Reading a nanobody interface on a core-binding domain, one swap at a time

Our target is the core-binding (CB) domain-containing protein from the bacterium Xenorhabdus cabanillasii, possibly one domain of a longer chain. Domains of this name are best known from tyrosine recombinases, where they help grip DNA.

Target sequence: MRAAELERNGVSTQNDTEDLTVGDLLHKYLNDPDLGGKAGKTKKYVLNMLLDSDLSKLTLSELSVSHIIEYCKQRRSTGITPSTINHDVSYLTSVLKSAKPIYNIDYVSNPAYEARPLLIQMG

The site we care about is mostly helical: Gly23, Asp24, His27, Lys28 and Asn31 on one stretch, Asn48, Leu51 and Asp52 on another, with Glu18, Asp19, Leu20, Thr21 and Ile105 in loops. It is rich in acids, with one lysine, a histidine and a few greasy patches.

The binder is a nanobody, a single antibody domain that usually grips with three loops, CDR1 to CDR3.

Starting nanobody: QVQLQESGGGLVQAGGSLRLSCAASERTSSIVSMGWFRQAPGREREFLAQIFWRTGDTYYAESVKDRTTISRDNAKNTVYLEMNNLNADDTGIYFCAAADRYRRLDGGNADYWGQGTQVTVSS

In silico complex, binder last:
């Protein structure tokens, strides 16, 4: 069971000191037949857009509320509505929530969740 | 700038195995996955396998997955392709490829390519 779980999650036992990136987690989620594989069209689109963004290159430990807000400001500058951006951030919130209980990654922070009140206040 | 160097090509006997290596000049933040392609005489370049560097997740072309393994060695900044039970149709130039974004390579696009190494299968 543990070997199969490690293979399914893609976590290598050879280099336990390397920190996974936001992109690593997004990749695991999107290719999970029970989670990202069942996601609706809009959610898959948003998560793939995040994979192509600079956010995906940050490690989970580096990811901060300020990174989320800056990403959202950049999105807003292209004409995307605040309502749409808030929904997109909620998709990232659900992915970050899956890290520990689903993939056994030692990560419990959720900067996307923490950013939401600030994003609402900003409009 | 990422540079990819393949090794391990040459002449092999039908029914035998090949083991190719590809060393990347950088393994850090710019490379998220590596993979292998091949090009047989008179045919288009074909995807064989991909491995995501940090997660170890692997993907294979359906036509070769039963006899092909991609693996990585983080300490050597190197990925390997092993293919068993070779036949004449496996003759071609084998290319190492890398992506600096989270994408599947089976669509044919990579960000970096090696020069290729010739593999010739004799009967």
């Amino acid at each position: 069971m543990r070997a199969a779980e490690l293979e399914r999650n893609g976590v290598s036992t050879q280099n336990d000191t390397e920190d996974l990136t936001v992109g690593d987690l997004l990749h695991k989620y999107l290719n999970d037949p029970d989670l990202g594989g069942k996601a609706g069209k809009t959610k898959k689109y948003v998560l793939n857009m995040l994979l192509d963004s600079d956010l995906s290159k940050l490690t989970l430990s580096e990811l901060s509320v300020s990174h989320i807000i800056e990403y959202c400001k950049q999105r807003r500058s292209t004409g995307i509505t605040p309502s749409t951006i808030n929904h997109d951030v909620s998709y990232l919130t659900s992915v970050l929530k899956s890290a520990k209980p689903i993939y056994n990654i030692d990560y419990v922070s959720n900067p996307a969740y923490e950013a939401r009140p600030l994003l609402i206040q900003m409009g | 700038q990422v540079q990819l160097q393949e090794s391990g090509g040459g002449l092999v006997q039908a029914g035998g195995s090949l083991r190719l290596s590809c060393a990347a000049s950088e393994r850090t933040s710019s490379i998220v996955s590596m993979g292998w392609f091949r090009q047989a005489p008179g045919r288009e370049r074909e995807f064989l396998a991909q491995i995501f560097w940090r997660t170890g997740d692997t993907y294979y072309a359906e036509s070769v997955k039963d006899r092909t393994t991609i693996s990585r060695d983080n300490a050597k900044n190197t990925v390997y392709l092993e293919m068993n039970n070779l036949n004449a149709d496996d003759t071609g130039i084998y290319f190492c490829a890398a992506a600096d974004r989270y994408r599947r390579l089976d669509g044919g696009n990579a960000d970096y390519w090696g020069q290729g190494t010739q593999v010739t299968v004799s009967s």

Nothing here comes from the bench: the structures are computed, and so is every verdict on binding. For this starting sequence, the model offers no pose reliable enough to read contacts from.

The first design puts asparagine in place of Asp57, in CDR2. The predicted effect of this swap on binding is detrimental, so the parent sequence stays. With no reliable pose before or after, contacts can't tell us why. Asparagine is close in size but has no negative charge, so the lost charge may be what matters.

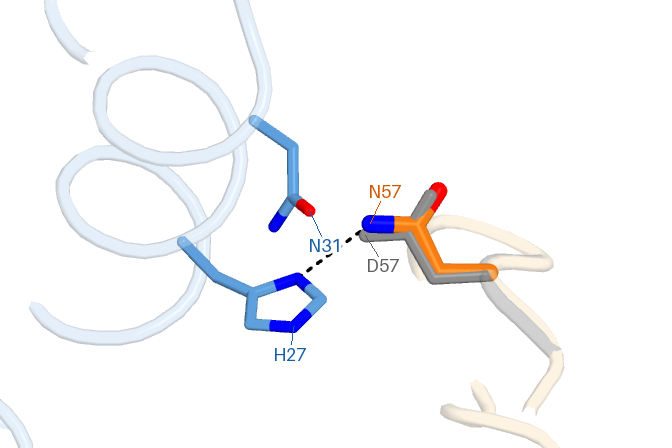
Asparagine in place of Asp57, orange over the old gray side chain, with the target's His27 and Asn31 in blue and the old binder laid onto the new pose. The close-ups each come from a single predicted structure, whose polar contacts are dashed; the discussion ignores those that don't recur across predictions.

Next, two swaps together: lysine in place of Tyr59 in CDR2, and glycine in place of Tyr102 in CDR3. When this design is assessed against the target, it is predicted to bind less strongly than the parent sequence, which we keep. Two aromatic rings disappear at once, a plausible cost, but there is no dependable pose and no way to split the blame.

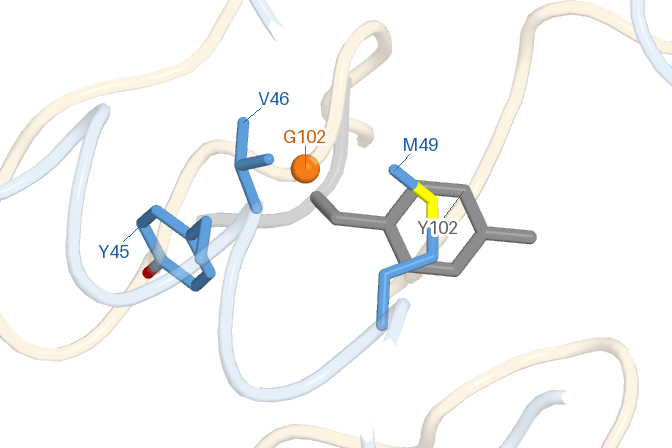
Glycine in place of Tyr102, near Tyr45, Val46 and Met49 of the target, with the old binder laid onto the new pose.

Now a single swap in CDR2, serine in place of Phe52. Predicted affinity for the target: worsened. The parent sequence stands. Serine is small and polar where phenylalanine is large and greasy, so lost bulk is a reasonable inference, though again no contacts can be read.

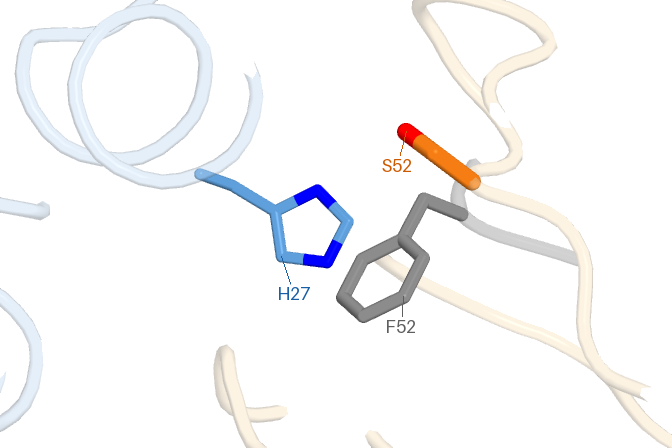
Serine in place of Phe52, with the target's His27.

The same position comes up again, with threonine in place of Phe52 and, in CDR3, leucine in place of Asp100. Engagement of the target is predicted to wane, and the parent sequence carries on. Threonine is also small and partly polar, which fits the serine result, but the change at 100 could contribute just as well.

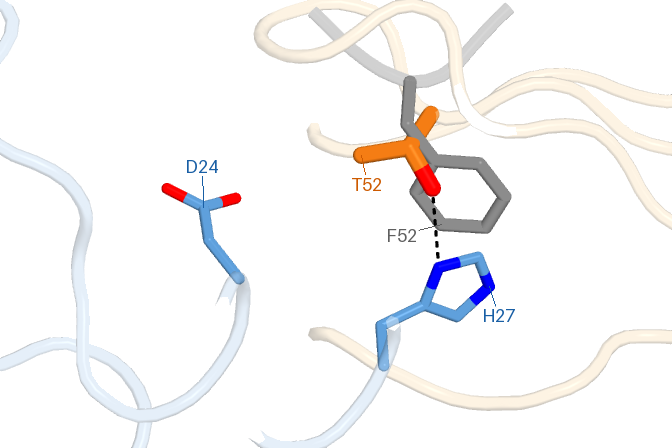
Threonine in place of Phe52, with Asp24 and His27 of the target.

Here leucine goes in twice, in place of Tyr59 and in place of Tyr102. With both swaps, the complex is predicted to form less readily than with the parent sequence, which we hold on to. Leucine is greasy but has neither a ring nor a hydroxyl, so grease alone may not replace tyrosine here. We can't say at which position.

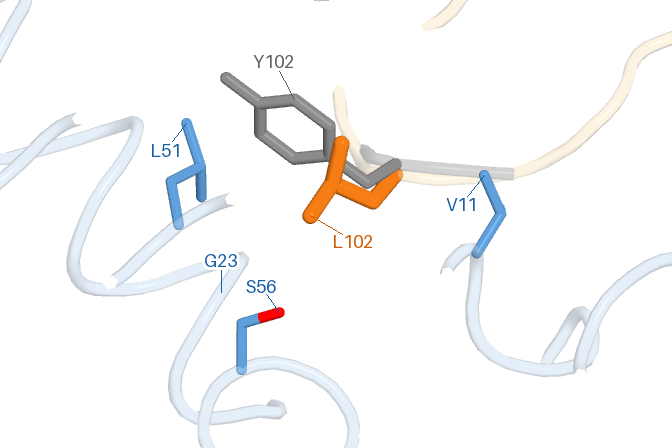
Leucine in place of Tyr102, with Val11, Gly23, Leu51 and Ser56 of the target and the old binder laid onto the new pose.

Isoleucine takes its turn, in place of Phe52 and in place of Tyr102. The predicted effect on binding is detrimental, and the parent sequence remains. Both positions trade an aromatic ring for a branched greasy chain. That may be the problem, but without a reliable pose it remains a guess.

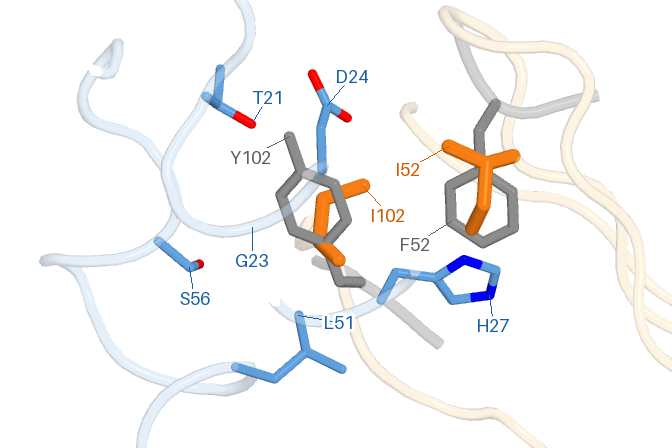
Isoleucine in place of Phe52 and of Tyr102, with target residues including Asp24, His27 and Leu51.

The next design has leucine in place of Thr55 in CDR2 and histidine in place of Tyr102 in CDR3. It is predicted to bind more strongly than the parent sequence, and so becomes the new parent. Now there is a pose to read. Leu55 rests against the target's Leu20, Asp24 and Lys28. His102 nestles among Gly23, Asp24, His27 and Leu51, and hydrogen-bonds to Asp24, including its backbone. A greasy side chain beside Leu20 and a polar ring beside an acid both make chemical sense, but the pair arrived together and shares the credit.

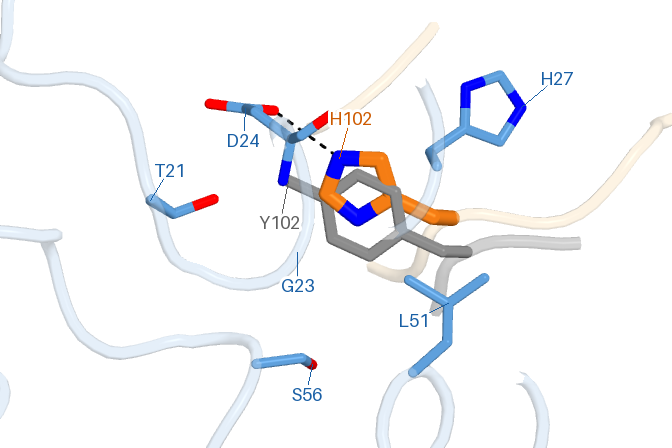
Histidine in place of Tyr102, with target residues including Gly23, Asp24, His27 and Leu51.

On this new parent we try leucine in place of Asp57 and lysine in place of Tyr59. Predicted affinity for the target: much worse. We go back to the parent sequence, where Asp57 forms a salt bridge with the target's Lys28 and Tyr59 lies against its His27. Leucine cannot make that salt bridge, and lysine brings a positive charge close to Lys28. Either could hurt, and the dependable pose is gone.

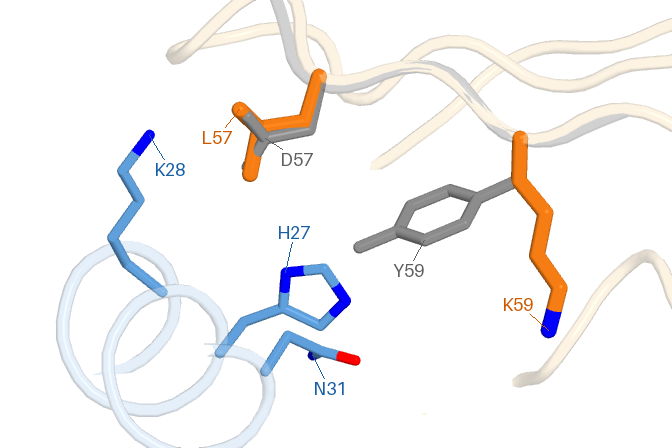
Leucine in place of Asp57 and lysine in place of Tyr59, laid onto the parent's pose, with His27, Lys28 and Asn31 of the target.

Staying in CDR2, the next design carries tyrosine in place of Arg54 and methionine in place of Leu55. Engagement of the target is predicted to wane sharply, so neither swap is kept. In the parent, Arg54 reaches Leu20 and Asp24 and forms a salt bridge with that aspartate, while Leu55 covers Leu20, Asp24 and Lys28. Tyrosine has no positive charge to offer the acid, the likelier loss, since methionine is still greasy. The two were never separated, though.

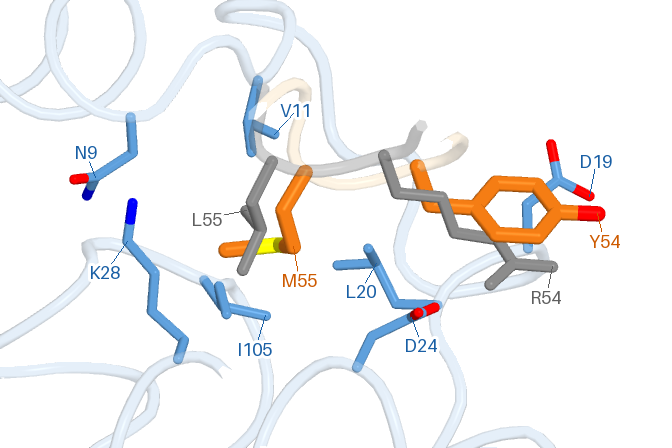
Tyrosine in place of Arg54 and methionine in place of Leu55, with target residues including Asp19, Leu20, Asp24 and Lys28.

A gentler pair follows: phenylalanine in place of Tyr59 and asparagine in place of Asp100. The complex is predicted to form about as readily as before, and the parent sequence is retained. Phe59 still lies on His27 and now meets Asn31 too, so the ring seems to matter more than the hydroxyl. Asp100 had only a faint touch on the target's Lys57, and Asn100 has no lasting contact. The binder also settles a little differently.

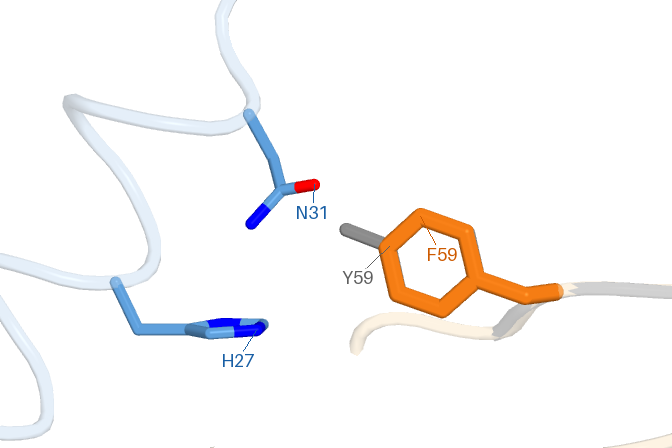
Phenylalanine in place of Tyr59, with His27 and Asn31 of the target and the old binder laid onto the new pose.

Now a single swap at the histidine, arginine in place of His102. The predicted effect is strongly detrimental, and histidine stays. This one isolates the position: His102 touches Gly23, Asp24, His27 and Leu51 and hydrogen-bonds to Asp24. Arginine could in principle pair with that acid, but it is longer and has no ring, so perhaps it cannot fill the same space.

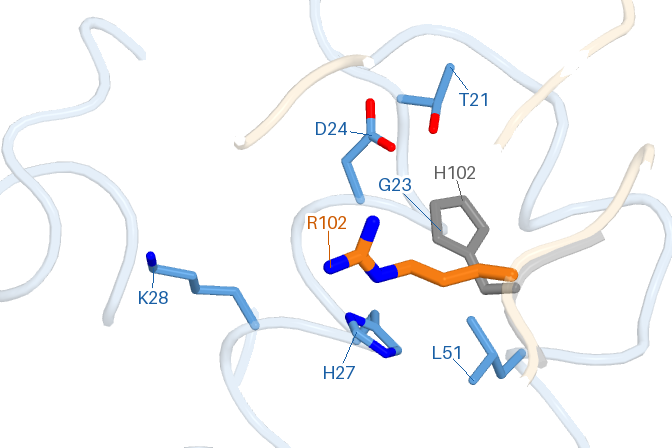
Arginine in place of His102, laid onto the parent's pose, with target residues including Asp24, His27 and Leu51.

Consider histidine in place of Phe52 together with phenylalanine in place of His102. This design is predicted to bind far less strongly than the parent sequence, which we keep. Phe52 had been lying against the target's His27, and His102 was bonded to Asp24. Phenylalanine keeps a ring at 102 but cannot hydrogen-bond through its side chain, a likely loss, though the swap at 52 may share the blame.

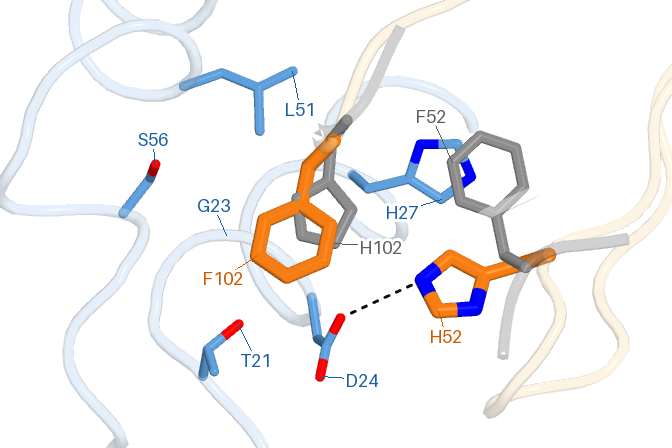
Histidine in place of Phe52 and phenylalanine in place of His102, with target residues including Asp24, His27 and Leu51.

Moving to CDR1, glycine goes in place of Ser29. Predicted affinity for the target: maintained, with no gain to justify replacing the parent sequence. Neither residue has a lasting contact with the target, which fits the flat result even though the pose moves somewhat.

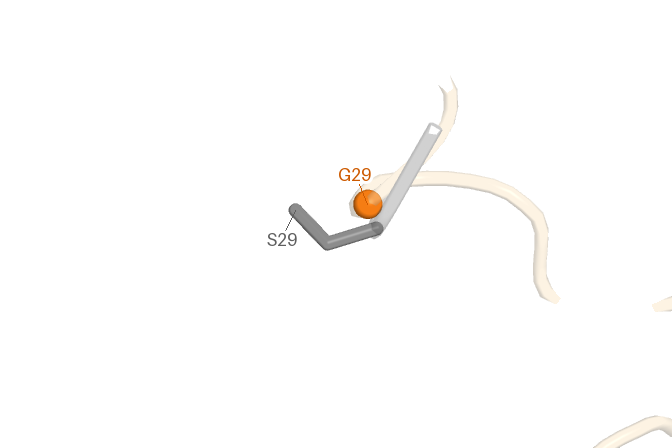
Glycine in place of Ser29, with no target residue close enough to be drawn and the old binder laid onto the new pose.

Position 29 returns with glutamate in place of Ser29, alongside asparagine in place of His102. Engagement is predicted to fall away badly, and the parent sequence holds. Asparagine can hydrogen-bond but is smaller and has no ring, so it may not cover what His102 covers. Glutamate also adds a negative charge facing an acidic target, and we can't exclude its part.

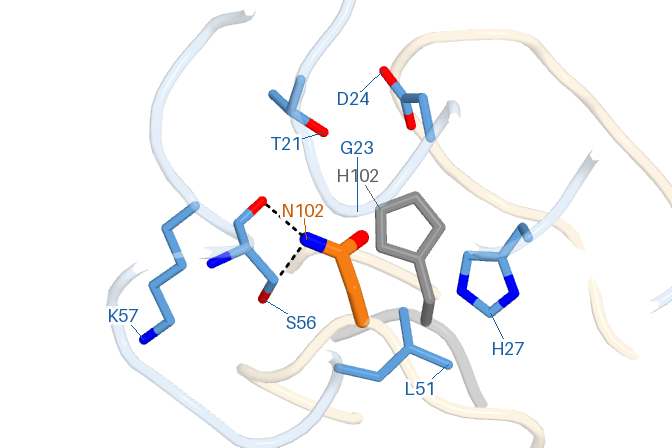
Asparagine in place of His102, with target residues including Asp24, His27, Leu51 and Lys57.

Next, in CDR3, aspartate in place of Arg104. With this swap, the complex is predicted to form more readily, and the design becomes the new parent. Yet neither Arg104 nor Asp104 keeps a lasting contact with the target. The binder shifts in its pose, but the contacts don't explain the gain.

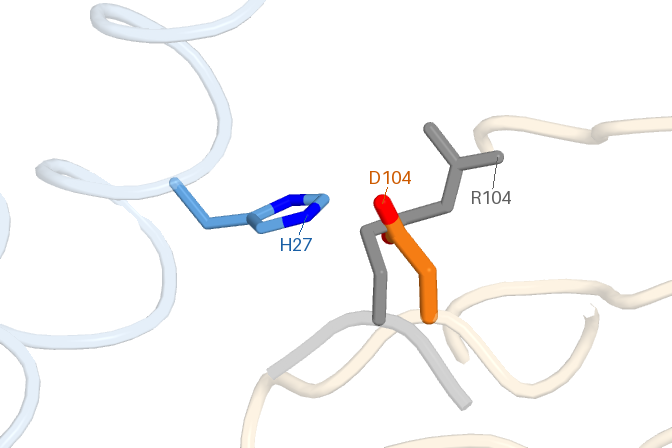
Aspartate in place of Arg104, with the target's His27.

On that parent come methionine in place of Phe52 and glutamate in place of Asp100. The predicted effect on binding is favorable, and both swaps are carried forward. Met52 still rests on His27, as Phe52 did, and residue 100 has no lasting contact either way. The changes lie around them: Tyr59 now meets Asn31, Arg103 reaches Asn48 and Leu51, and Arg101 is no longer crowded by the like charge of the target's Lys57. That relief may help, but neither swap can claim it alone.

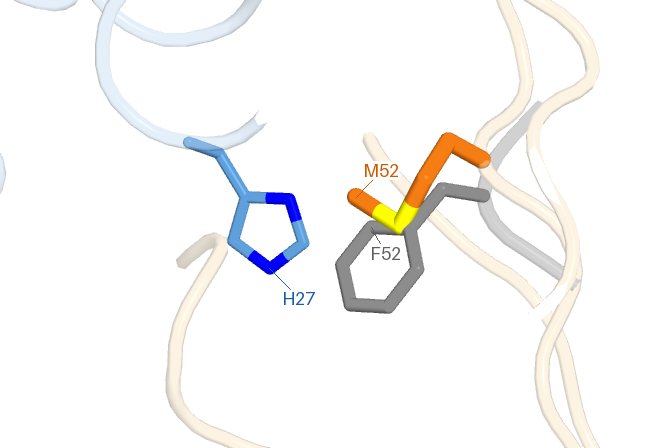
Methionine in place of Phe52, with the target's His27.

Then alanine in place of Leu55 and glycine in place of Arg101. This design is predicted to bind less strongly than the parent sequence, which stays. Ala55 only grazes Thr13, Gln14, Leu20 and Lys28, and Gly101 cannot make the salt bridge Arg101 had with Asp52. Arg54 also loses its salt bridge with Asp24. It touches Thr21 instead, and Tyr59 gains a hydrogen bond to His27, but these don't seem to compensate for the lost bulk and charge.

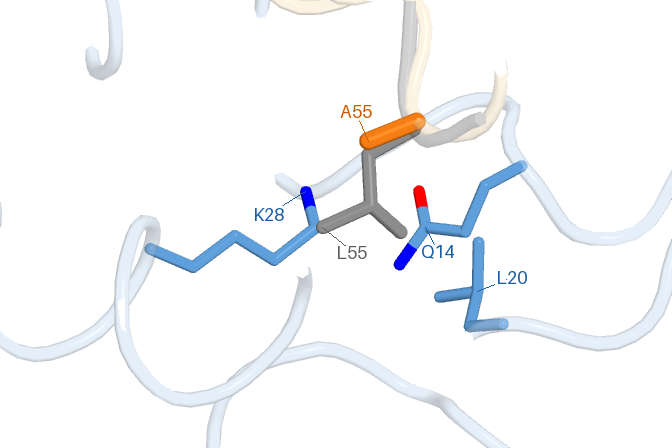
Alanine in place of Leu55, with Gln14, Leu20 and Lys28 of the target and the old binder laid onto the new pose.

So the best design overall is the one with Met52 and Glu100, which also carries Leu55, His102 and Asp104. It is predicted to bind far better than the start, with moderate confidence in its interface.

Best nanobody: QVQLQESGGGLVQAGGSLRLSCAASERTSSIVSMGWFRQAPGREREFLAQIMWRLGDTYYAESVKDRTTISRDNAKNTVYLEMNNLNADDTGIYFCAAAERHRDLDGGNADYWGQGTQVTVSS

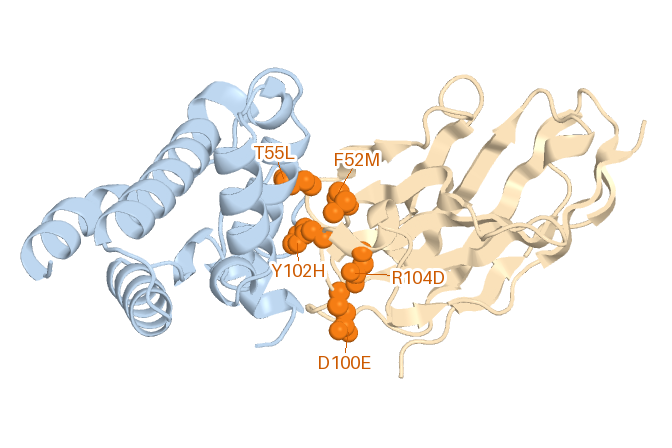
The whole complex, target pale blue and binder pale orange, with the side chains that differ from the start as orange spheres.

What does this target want from a binder? The predictions favor charges matched to its acids and its lysine. Arginine at 54 faces Glu18, Asp19 and Asp24, and arginines at 101 and 103 face Asp52. Aspartate at 57 answers Lys28, and every swap tried there is predicted to hurt. They favor histidine at 102, beside Asp24: arginine alone fails there, and phenylalanine and asparagine fail in company. Tyrosine was never retested beside Leu55. At 55, a greasy side chain with some bulk looks best, though each test there came with a partner. At 59, an aromatic ring on His27 seems to suffice, with or without its hydroxyl. At 52, methionine sits well on His27, while small polar residues are best avoided. Position 29 tolerates glycine, and aspartate at 104 helps for reasons the contacts don't show. Above all, the predictions advise against giving up a charge that already has its opposite across the interface.